# A nanobody against a Bacillaceae DUF5348 protein

The target is a DUF5348 domain-containing protein from Bacillaceae, and the sequence used may cover just one domain. Its binding site comprises strands bearing Tyr21, Arg29, Arg73 and Arg75, together with loops around Asp24, Pro62, Phe70 and Gly78.

Target sequence: MGDLLSLLTEYRHRQVVVNFYEEDELVARDGFFFDGIERSDGLLSFIKDGRIRWSIRLDDYPSYEIVHDFPRRYRFYGQHRAVELYFPS

The binder is a nanobody of 124 residues, beginning as: QVKLEESGGGLVQAGGSLRLSCAASERASRILAMAWFRQAPGAEREFVAVIYTRDGFAYYADSVKGRFTISRDNAKVTVYLQMNNLKREDTAVYFCAVEKAVRSNGLLKLPMYWGQGTQVTVSS

Predicted structure:
């Protein structure tokens, strides 16, 4: 997890796109900018201007993947759902 | 598994256009995204474009933005790459890829399935 946190921090000030998957469907998309990442109380939180903009509960997503074949994508996998972070630039 | 059939590659002069096509098998009903990648001789495979089947939202590599357009048919089993204003730097084998959700050991996974590739050669 610490290596992932370091990798994601390199994308500060860039847009991130978040894709939400449930069952075998993409069900929602979000997008934001961030200037920091924190891990606290079982949450991985993306910070913008001192406020939590978005967070993910790590216990709900017990595994993650650095997607090698699809660059700048990082996926969190849970039961019947997944979250993907994509950095378009 | 998903079978992918690519077509449309060939030899073209710089400044010209080509349209690549890729058909997924009829039974690949849960394709989440369809994409194009390319690999030039001696280089690593690089991302070109992706389109999401849910809403048609698309992303492009910076090197092709404004020149290439990814699209799909209404049935969402064929993906196209319209390549305009081609440059010598666009010479590569172009691979079609699809992303499909599967379940493995109680977890959702998003594996990629790859085509065989089609050669695009841009001459001066």
């Amino acid at each position: 997890m610490g290596d992932l946190l370091s990798l994601l921090t390199e994308y500060r000030h860039r847009q991130v796109v978040v894709n939400f998957y449930e069952e075998d469907e993409l069900v929602a998309r979000d997008g934001f900018f961030f200037d920091g990442i924190e891990r606290s109380d079982g949450l991985l939180s993306f910070i913008k201007d001192g406020r939590i903009r978005w967070s993910i509960r790590l216990d709900d997503y017990p595994s993650y993947e650095i997607v090698h074949d699809f660059p700048r994508r990082y996926r969190f996998y849970g039961q019947h759902r997944a979250v993907e972070l994509y950095f378009p630039s | 598994q998903v079978k992918l059939e690519e077509s449309g590659g060939g030899l073209v002069q710089a400044g010209g256009s080509l349209r690549l096509s890729c058909a997924a098998s009829e039974r690949a009903s849960r394709i989440l995204a369809m994409a194009w990648f390319r690999q030039a001789p001696g280089a690593e495979r690089e991302f070109v474009a992706v389109i999401y089947t849910r809403d048609g939202f698309a992303y492009y590599a910076d090197s092709v933005k404004g020149r290439f357009t990814i699209s799909r048919d209404n049935a969402k089993v064929t993906v196209y790459l319209q390549m305009n204003n081609l440059k010598r730097e666009d010479t590569a084998v172009y691979f079609c890829a699809v992303e499909k959700a599967v379940r493995s050991n109680g977890l959702l996974k998003l594996p990629m399935y790859w085509g065989q590739g089609t050669q695009v050669t841009v001459s001066s």

Numbering runs sequentially along each chain, without an antibody scheme. All structures and outcomes here come from a computer model's assessment of the interface, not from measurement. Each variant mutates one binder residue and is compared with the working design, the best so far.

## CDR1 and the target's Asp24

With p.Arg30Glu, the modelled interface deteriorates. The binder's Arg30 forms a salt bridge with the target's Asp24, whereas glutamate finds no stable partner. Reversing the charge probably trades attraction for repulsion, and the arginine stays.

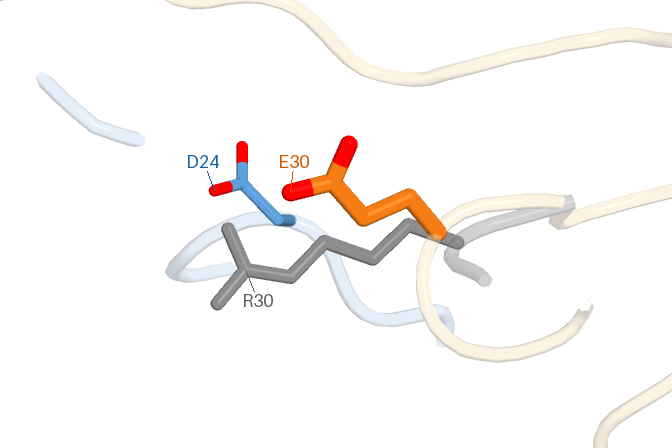
The p.Arg30Glu mutation beside Asp24, with the old side chain in gray, the new one in orange and target residues in blue. In every panel, a dashed line is a polar contact in that particular model; some don't hold up in repeat predictions, and the text doesn't count them.

## CDR3 at Tyr21, Arg75 and Tyr77

The mutation p.Leu110Ile improves the modelled interface and enters the working design. Both isomers rest against the target's Tyr21, Arg75 and Tyr77, with a backbone hydrogen bond to Arg75. Elsewhere, the binder's Arg103 gains a hydrogen bond to the target's Gln79 backbone, while its Leu108 leaves Tyr21. Branching nearer the backbone may seat the loop a little differently.

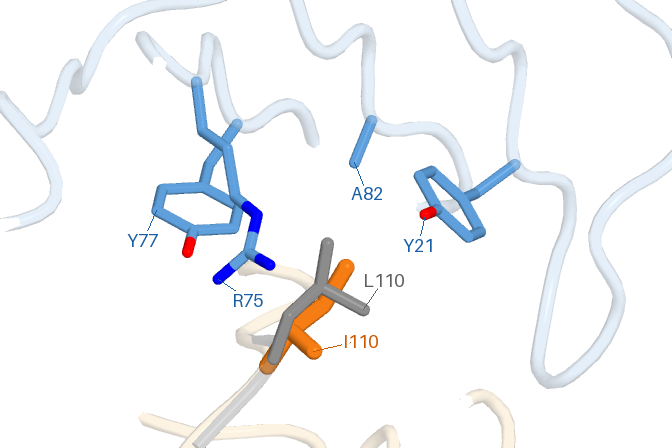
Position 110 in p.Leu110Ile, with the target's Tyr21, Arg75, Tyr77 and Ala82.

Next, p.Ile110Phe causes a large deterioration in the modelled interface. The ring additionally reaches the target's Ala82, but the backbone bond to Arg75 disappears, as do the bonds from the binder's Arg103 to the target's Gln79 and His80. Its bulk probably displaces the loop, so isoleucine remains.

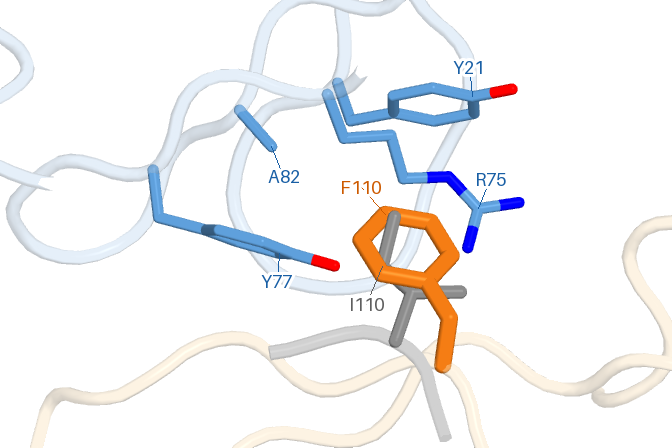
The p.Ile110Phe mutation among the target's Tyr21, Arg75, Tyr77 and Ala82.

## From Asn19 to the Gly78 and Phe70 loops

In CDR2, p.Tyr52Asp makes the modelled interface deteriorate sharply. The binder's tyrosine hydrogen-bonds to the target's Asn19, Arg73 and Glu84 and leans on Leu26. With aspartate, the model cannot place the nanobody confidently. This short acid presumably lacks the reach to replace either ring or hydroxyl, and it is discarded.

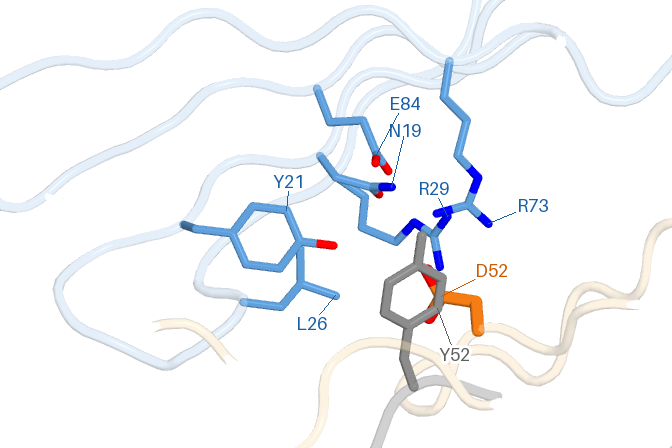
The p.Tyr52Asp site, with the target's Asn19, Leu26, Arg73 and Glu84.

The modelled interface deteriorates under p.Leu107Thr, which is set aside. The binder's leucine covers the target's Pro62 and Gly78, while threonine only grazes Gly78. Nearby contacts shift, with the binder's Lys109 losing its hydrogen bond to the target's Ser63. Threonine seems to offer too little nonpolar surface.

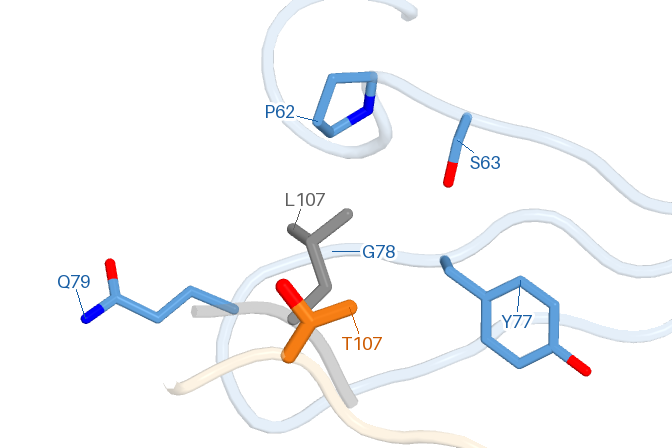
The p.Leu107Thr mutation near the target's Pro62, Ser63 and Gly78.

For p.Ile110Thr, the deterioration of the modelled interface is severe. Isoleucine's contacts with the target's Tyr21, Arg75 and Tyr77 give way to an uncertain docking arrangement. Threonine is branched in the same way but is smaller and polar, suggesting that branching alone is insufficient. Isoleucine stays.

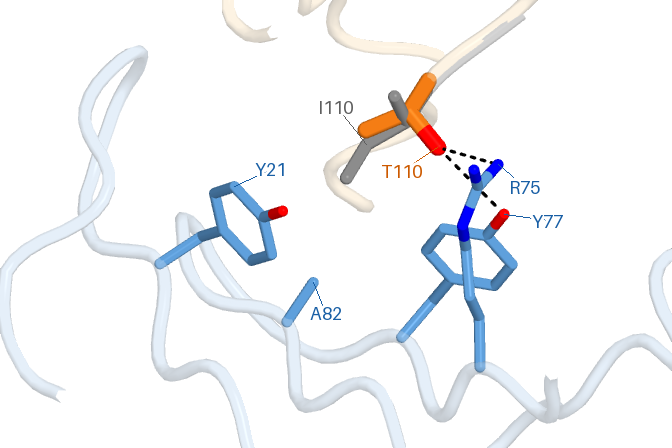
The p.Ile110Thr site, framed by the target's Tyr21, Arg75 and Tyr77.

With p.Met112Leu, the modelled interface improves greatly, and the working design now carries both Ile110 and Leu112. Methionine contacts the target's Phe70; leucine keeps that contact and adds Asp69. A compact, less flexible hydrophobic side chain may fit this loop more snugly, although the added contact hardly explains the size of the gain.

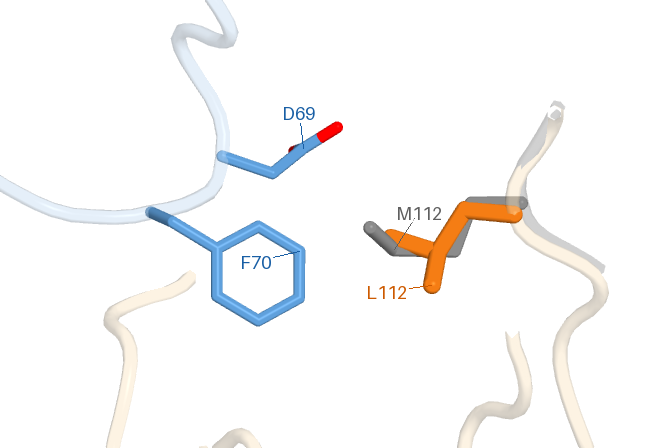
The p.Met112Leu mutation against the target's Asp69 and Phe70.

The variant p.Ile110Tyr leaves the modelled interface much deteriorated and is dropped. Tyrosine adds contact with the target's Ala82 and a hydrogen bond to its Glu23 backbone, but forfeits the backbone bond to Arg75. The binder's Leu107 and Leu108 also lose their hold on the target's Gly78. As with phenylalanine, a ring appears too large here.

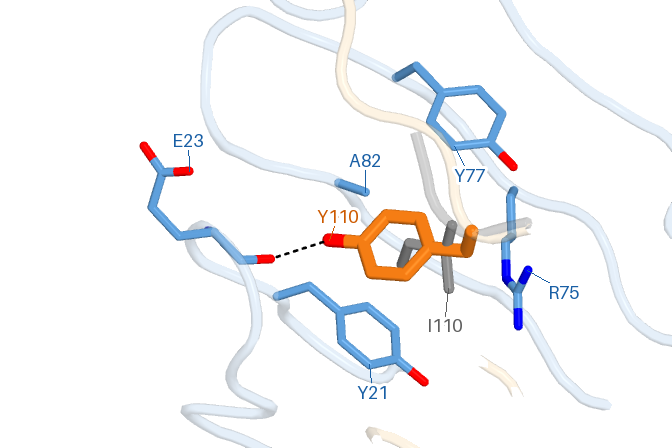
The p.Ile110Tyr mutation with the target's Tyr21, Glu23, Arg75, Tyr77 and Ala82.

On introducing p.Leu108Val, the modelled interface deteriorates heavily. The binder's leucine lies against the target's Glu23, His80 and Arg81, and its backbone pairs with that of Gly78. Valine yields no reliable placement, perhaps because it is too short to span those residues. Leucine is retained.

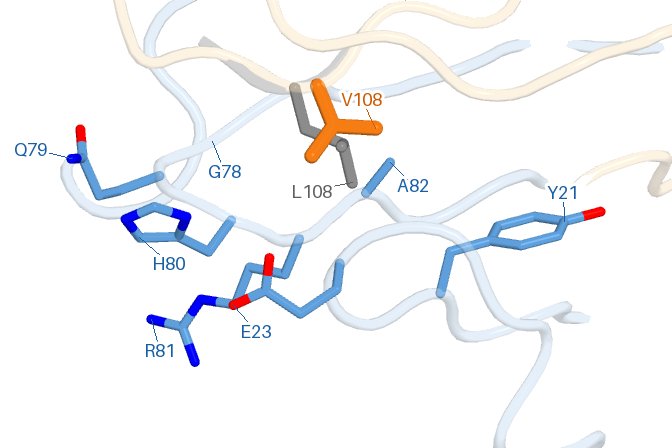
The p.Leu108Val site beside the target's Glu23, Gly78, His80 and Arg81.

## The strands bearing Leu26, Arg29 and Arg73

The mutation p.Tyr59Arg brings a steep deterioration of the modelled interface and is not kept. The binder's tyrosine hydrogen-bonds to the target's Arg73 and rests on Tyr86. Arginine bonds to Tyr86 and touches Pro88, but loses Arg73. A positive side chain is probably a poor neighbor for that arginine.

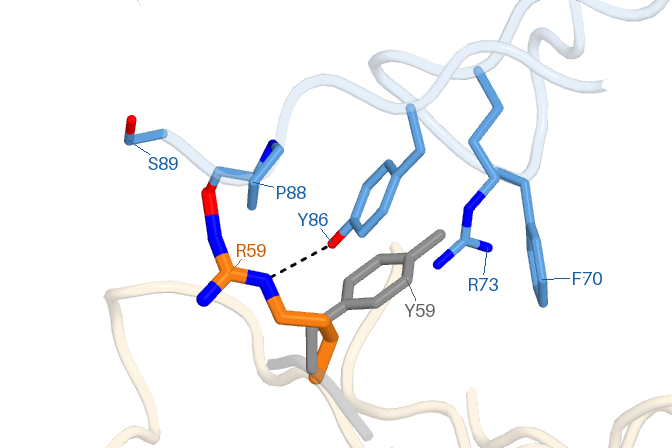
The p.Tyr59Arg mutation near the target's Arg73, Tyr86 and Pro88.

Following p.Phe57Met, the modelled interface deteriorates markedly, so phenylalanine stays. Both side chains touch the target's Arg29, but the binder's Tyr59 now loses its bond to the target's Arg73, and Leu112 loses contact with the target's Asp69. An aromatic face can interact favorably with arginine and may also steady its neighbors.

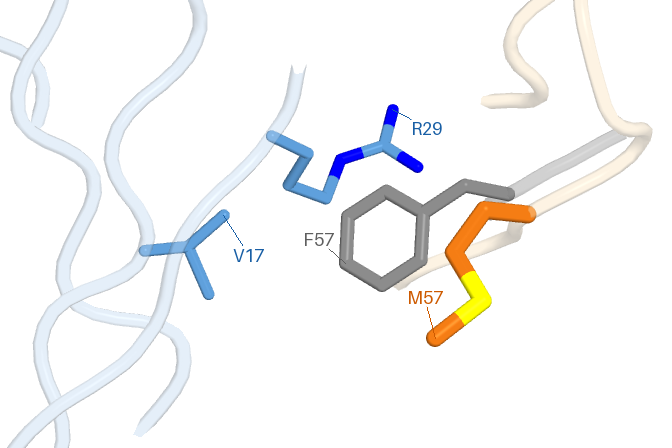
The p.Phe57Met mutation with the target's Val17 and Arg29.

In CDR3, p.Glu99Lys makes the modelled interface deteriorate drastically. The binder's glutamate touches the target's Phe70 and forms salt bridges with Arg73 and Arg75, despite the like charge of Glu84 nearby. With lysine, no dependable complex emerges. Repulsion from the arginines likely outweighs any attraction to Glu84, and glutamate remains.

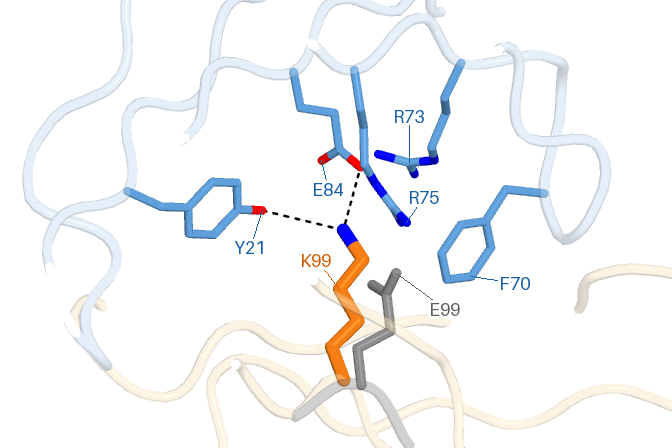
The p.Glu99Lys site among the target's Phe70, Arg73, Arg75 and Glu84.

A large deterioration of the modelled interface accompanies p.Arg54Ile, which is rejected. The binder's arginine lies along the target's Leu26 and Val27 and hydrogen-bonds to the backbone of both. Isoleucine keeps only the nonpolar contact with Leu26, suggesting that this stretch needs hydrogen-bond donors.

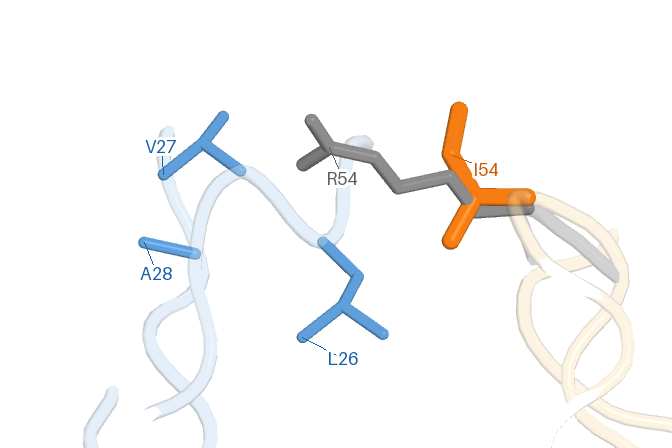
The p.Arg54Ile mutation alongside the target's Leu26, Val27 and Ala28.

## The CDR3 leucines

With p.Leu108Ser, the modelled interface again deteriorates strongly, and leucine stays. In place of leucine's contacts with the target's Glu23, Gly78, His80 and Arg81, the model offers no trustworthy binding geometry. Serine and valine are both shorter than leucine, pointing to a need for reach.

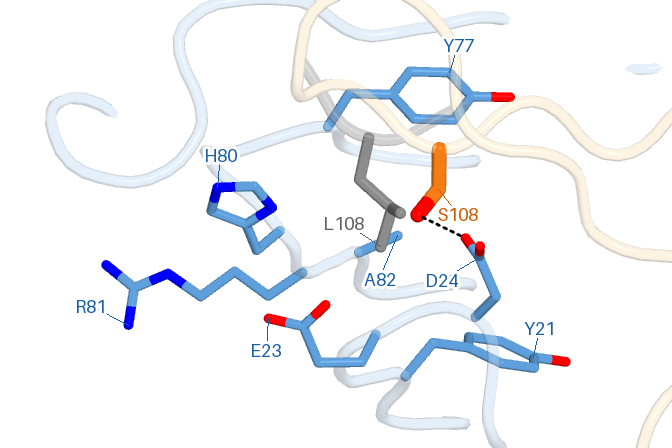
The p.Leu108Ser site with the target's Glu23, His80 and Arg81.

The variant p.Leu107Glu is dropped after a major deterioration in the modelled interface. Where leucine sits on the target's Pro62 and Gly78, glutamate merely brushes these and their neighbors, and the binder's Ile110 loses the target's Tyr77. Taken with threonine, this suggests a preference for a hydrophobic side chain.

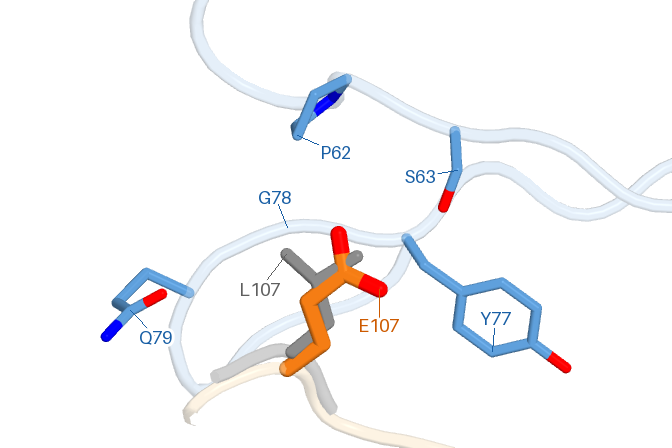
The p.Leu107Glu mutation near the target's Pro62, Ser63, Tyr77, Gly78 and Gln79.

Under p.Leu112Tyr, the modelled interface deteriorates substantially, so leucine is kept. Tyrosine still meets the target's Phe70 but exchanges Asp69 for Val67. The binder's Phe47 and Glu99 lose contact with the target's Pro71 and Phe70, respectively. The larger ring probably disturbs the fit around this loop.

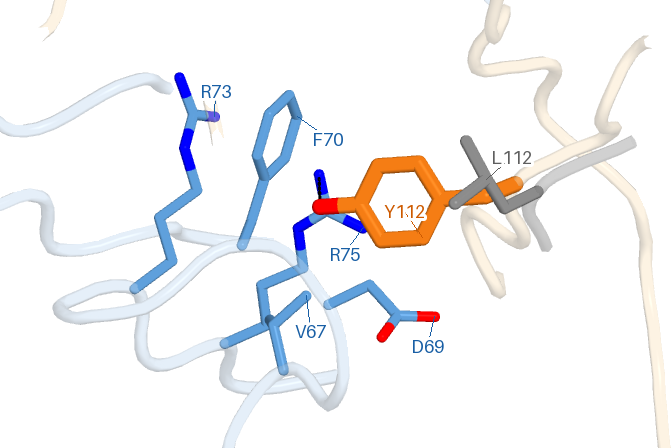
The p.Leu112Tyr mutation beside the target's Val67, Asp69 and Phe70.

## CDR2 at Arg29 and Val27

The modelled interface deteriorates severely with p.Phe57Arg, which is not adopted. Contact with the target's Arg29 persists but now joins like charges, and the binder's Tyr59 and Glu99 both lose their bonds to the target's Arg73. Since neutral methionine also fares poorly, the missing ring likely matters beyond any repulsion.

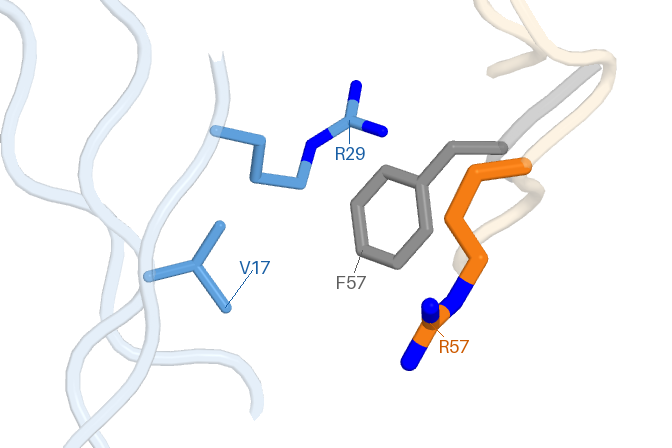
The p.Phe57Arg mutation with the target's Val17 and Arg29.

For p.Arg54Phe, the modelled interface deteriorates greatly, leaving arginine in place. Phenylalanine preserves contact with the target's Leu26 and Val27 but cannot hydrogen-bond to their backbone. Isoleucine lacks the same bonds, which supports the inference that nonpolar contact is not enough.

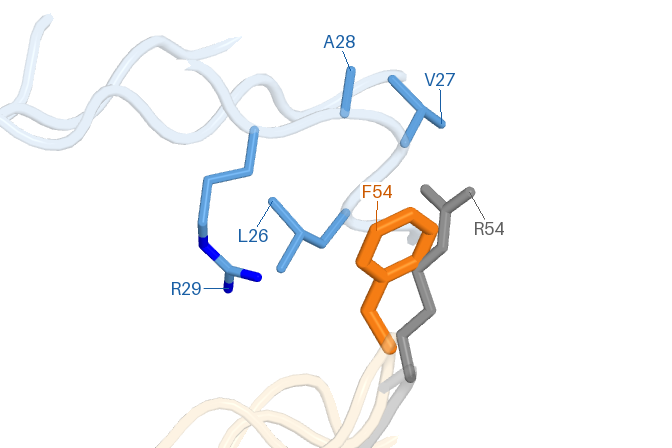
The p.Arg54Phe mutation alongside the target's Leu26 and Val27.

## What this target wants

The best design is p.Leu110Ile/p.Met112Leu. Its modelled interface is confidently predicted and greatly improved over the start.

Final sequence: QVKLEESGGGLVQAGGSLRLSCAASERASRILAMAWFRQAPGAEREFVAVIYTRDGFAYYADSVKGRFTISRDNAKVTVYLQMNNLKREDTAVYFCAVEKAVRSNGLLKIPLYWGQGTQVTVSS

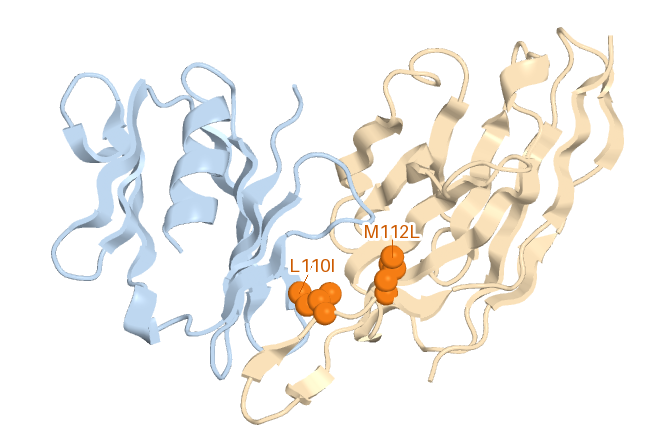
The whole final complex, with the target in pale blue, the binder in pale orange and the side chains that differ from the start as orange spheres.

The predictions favor medium-sized aliphatic side chains in the binder's CDR3: Leu107 over the target's Pro62 and Gly78, Leu108 by its His80, Ile110 against its Tyr21, Arg75 and Tyr77, and Leu112 at its Asp69 and Phe70. The binder's Glu99 supplies negative charge for the target's Arg73 and Arg75.

In CDR2, they favor tyrosines at 52 and 59 that hydrogen-bond to the target's Arg73, an aromatic ring at 57 against its Arg29, and arginine at 54 to bond with its Leu26–Val27 backbone. In CDR1, arginine is preferred to glutamate at 30, although it makes no steady contact in the final model.

The predictions argue against rings at binder positions 110 and 112, smaller or polar replacements at 107, 108 and 110, a short acid at 52, purely nonpolar side chains at 54, and positive charge facing the target's arginines at 57, 59 and 99.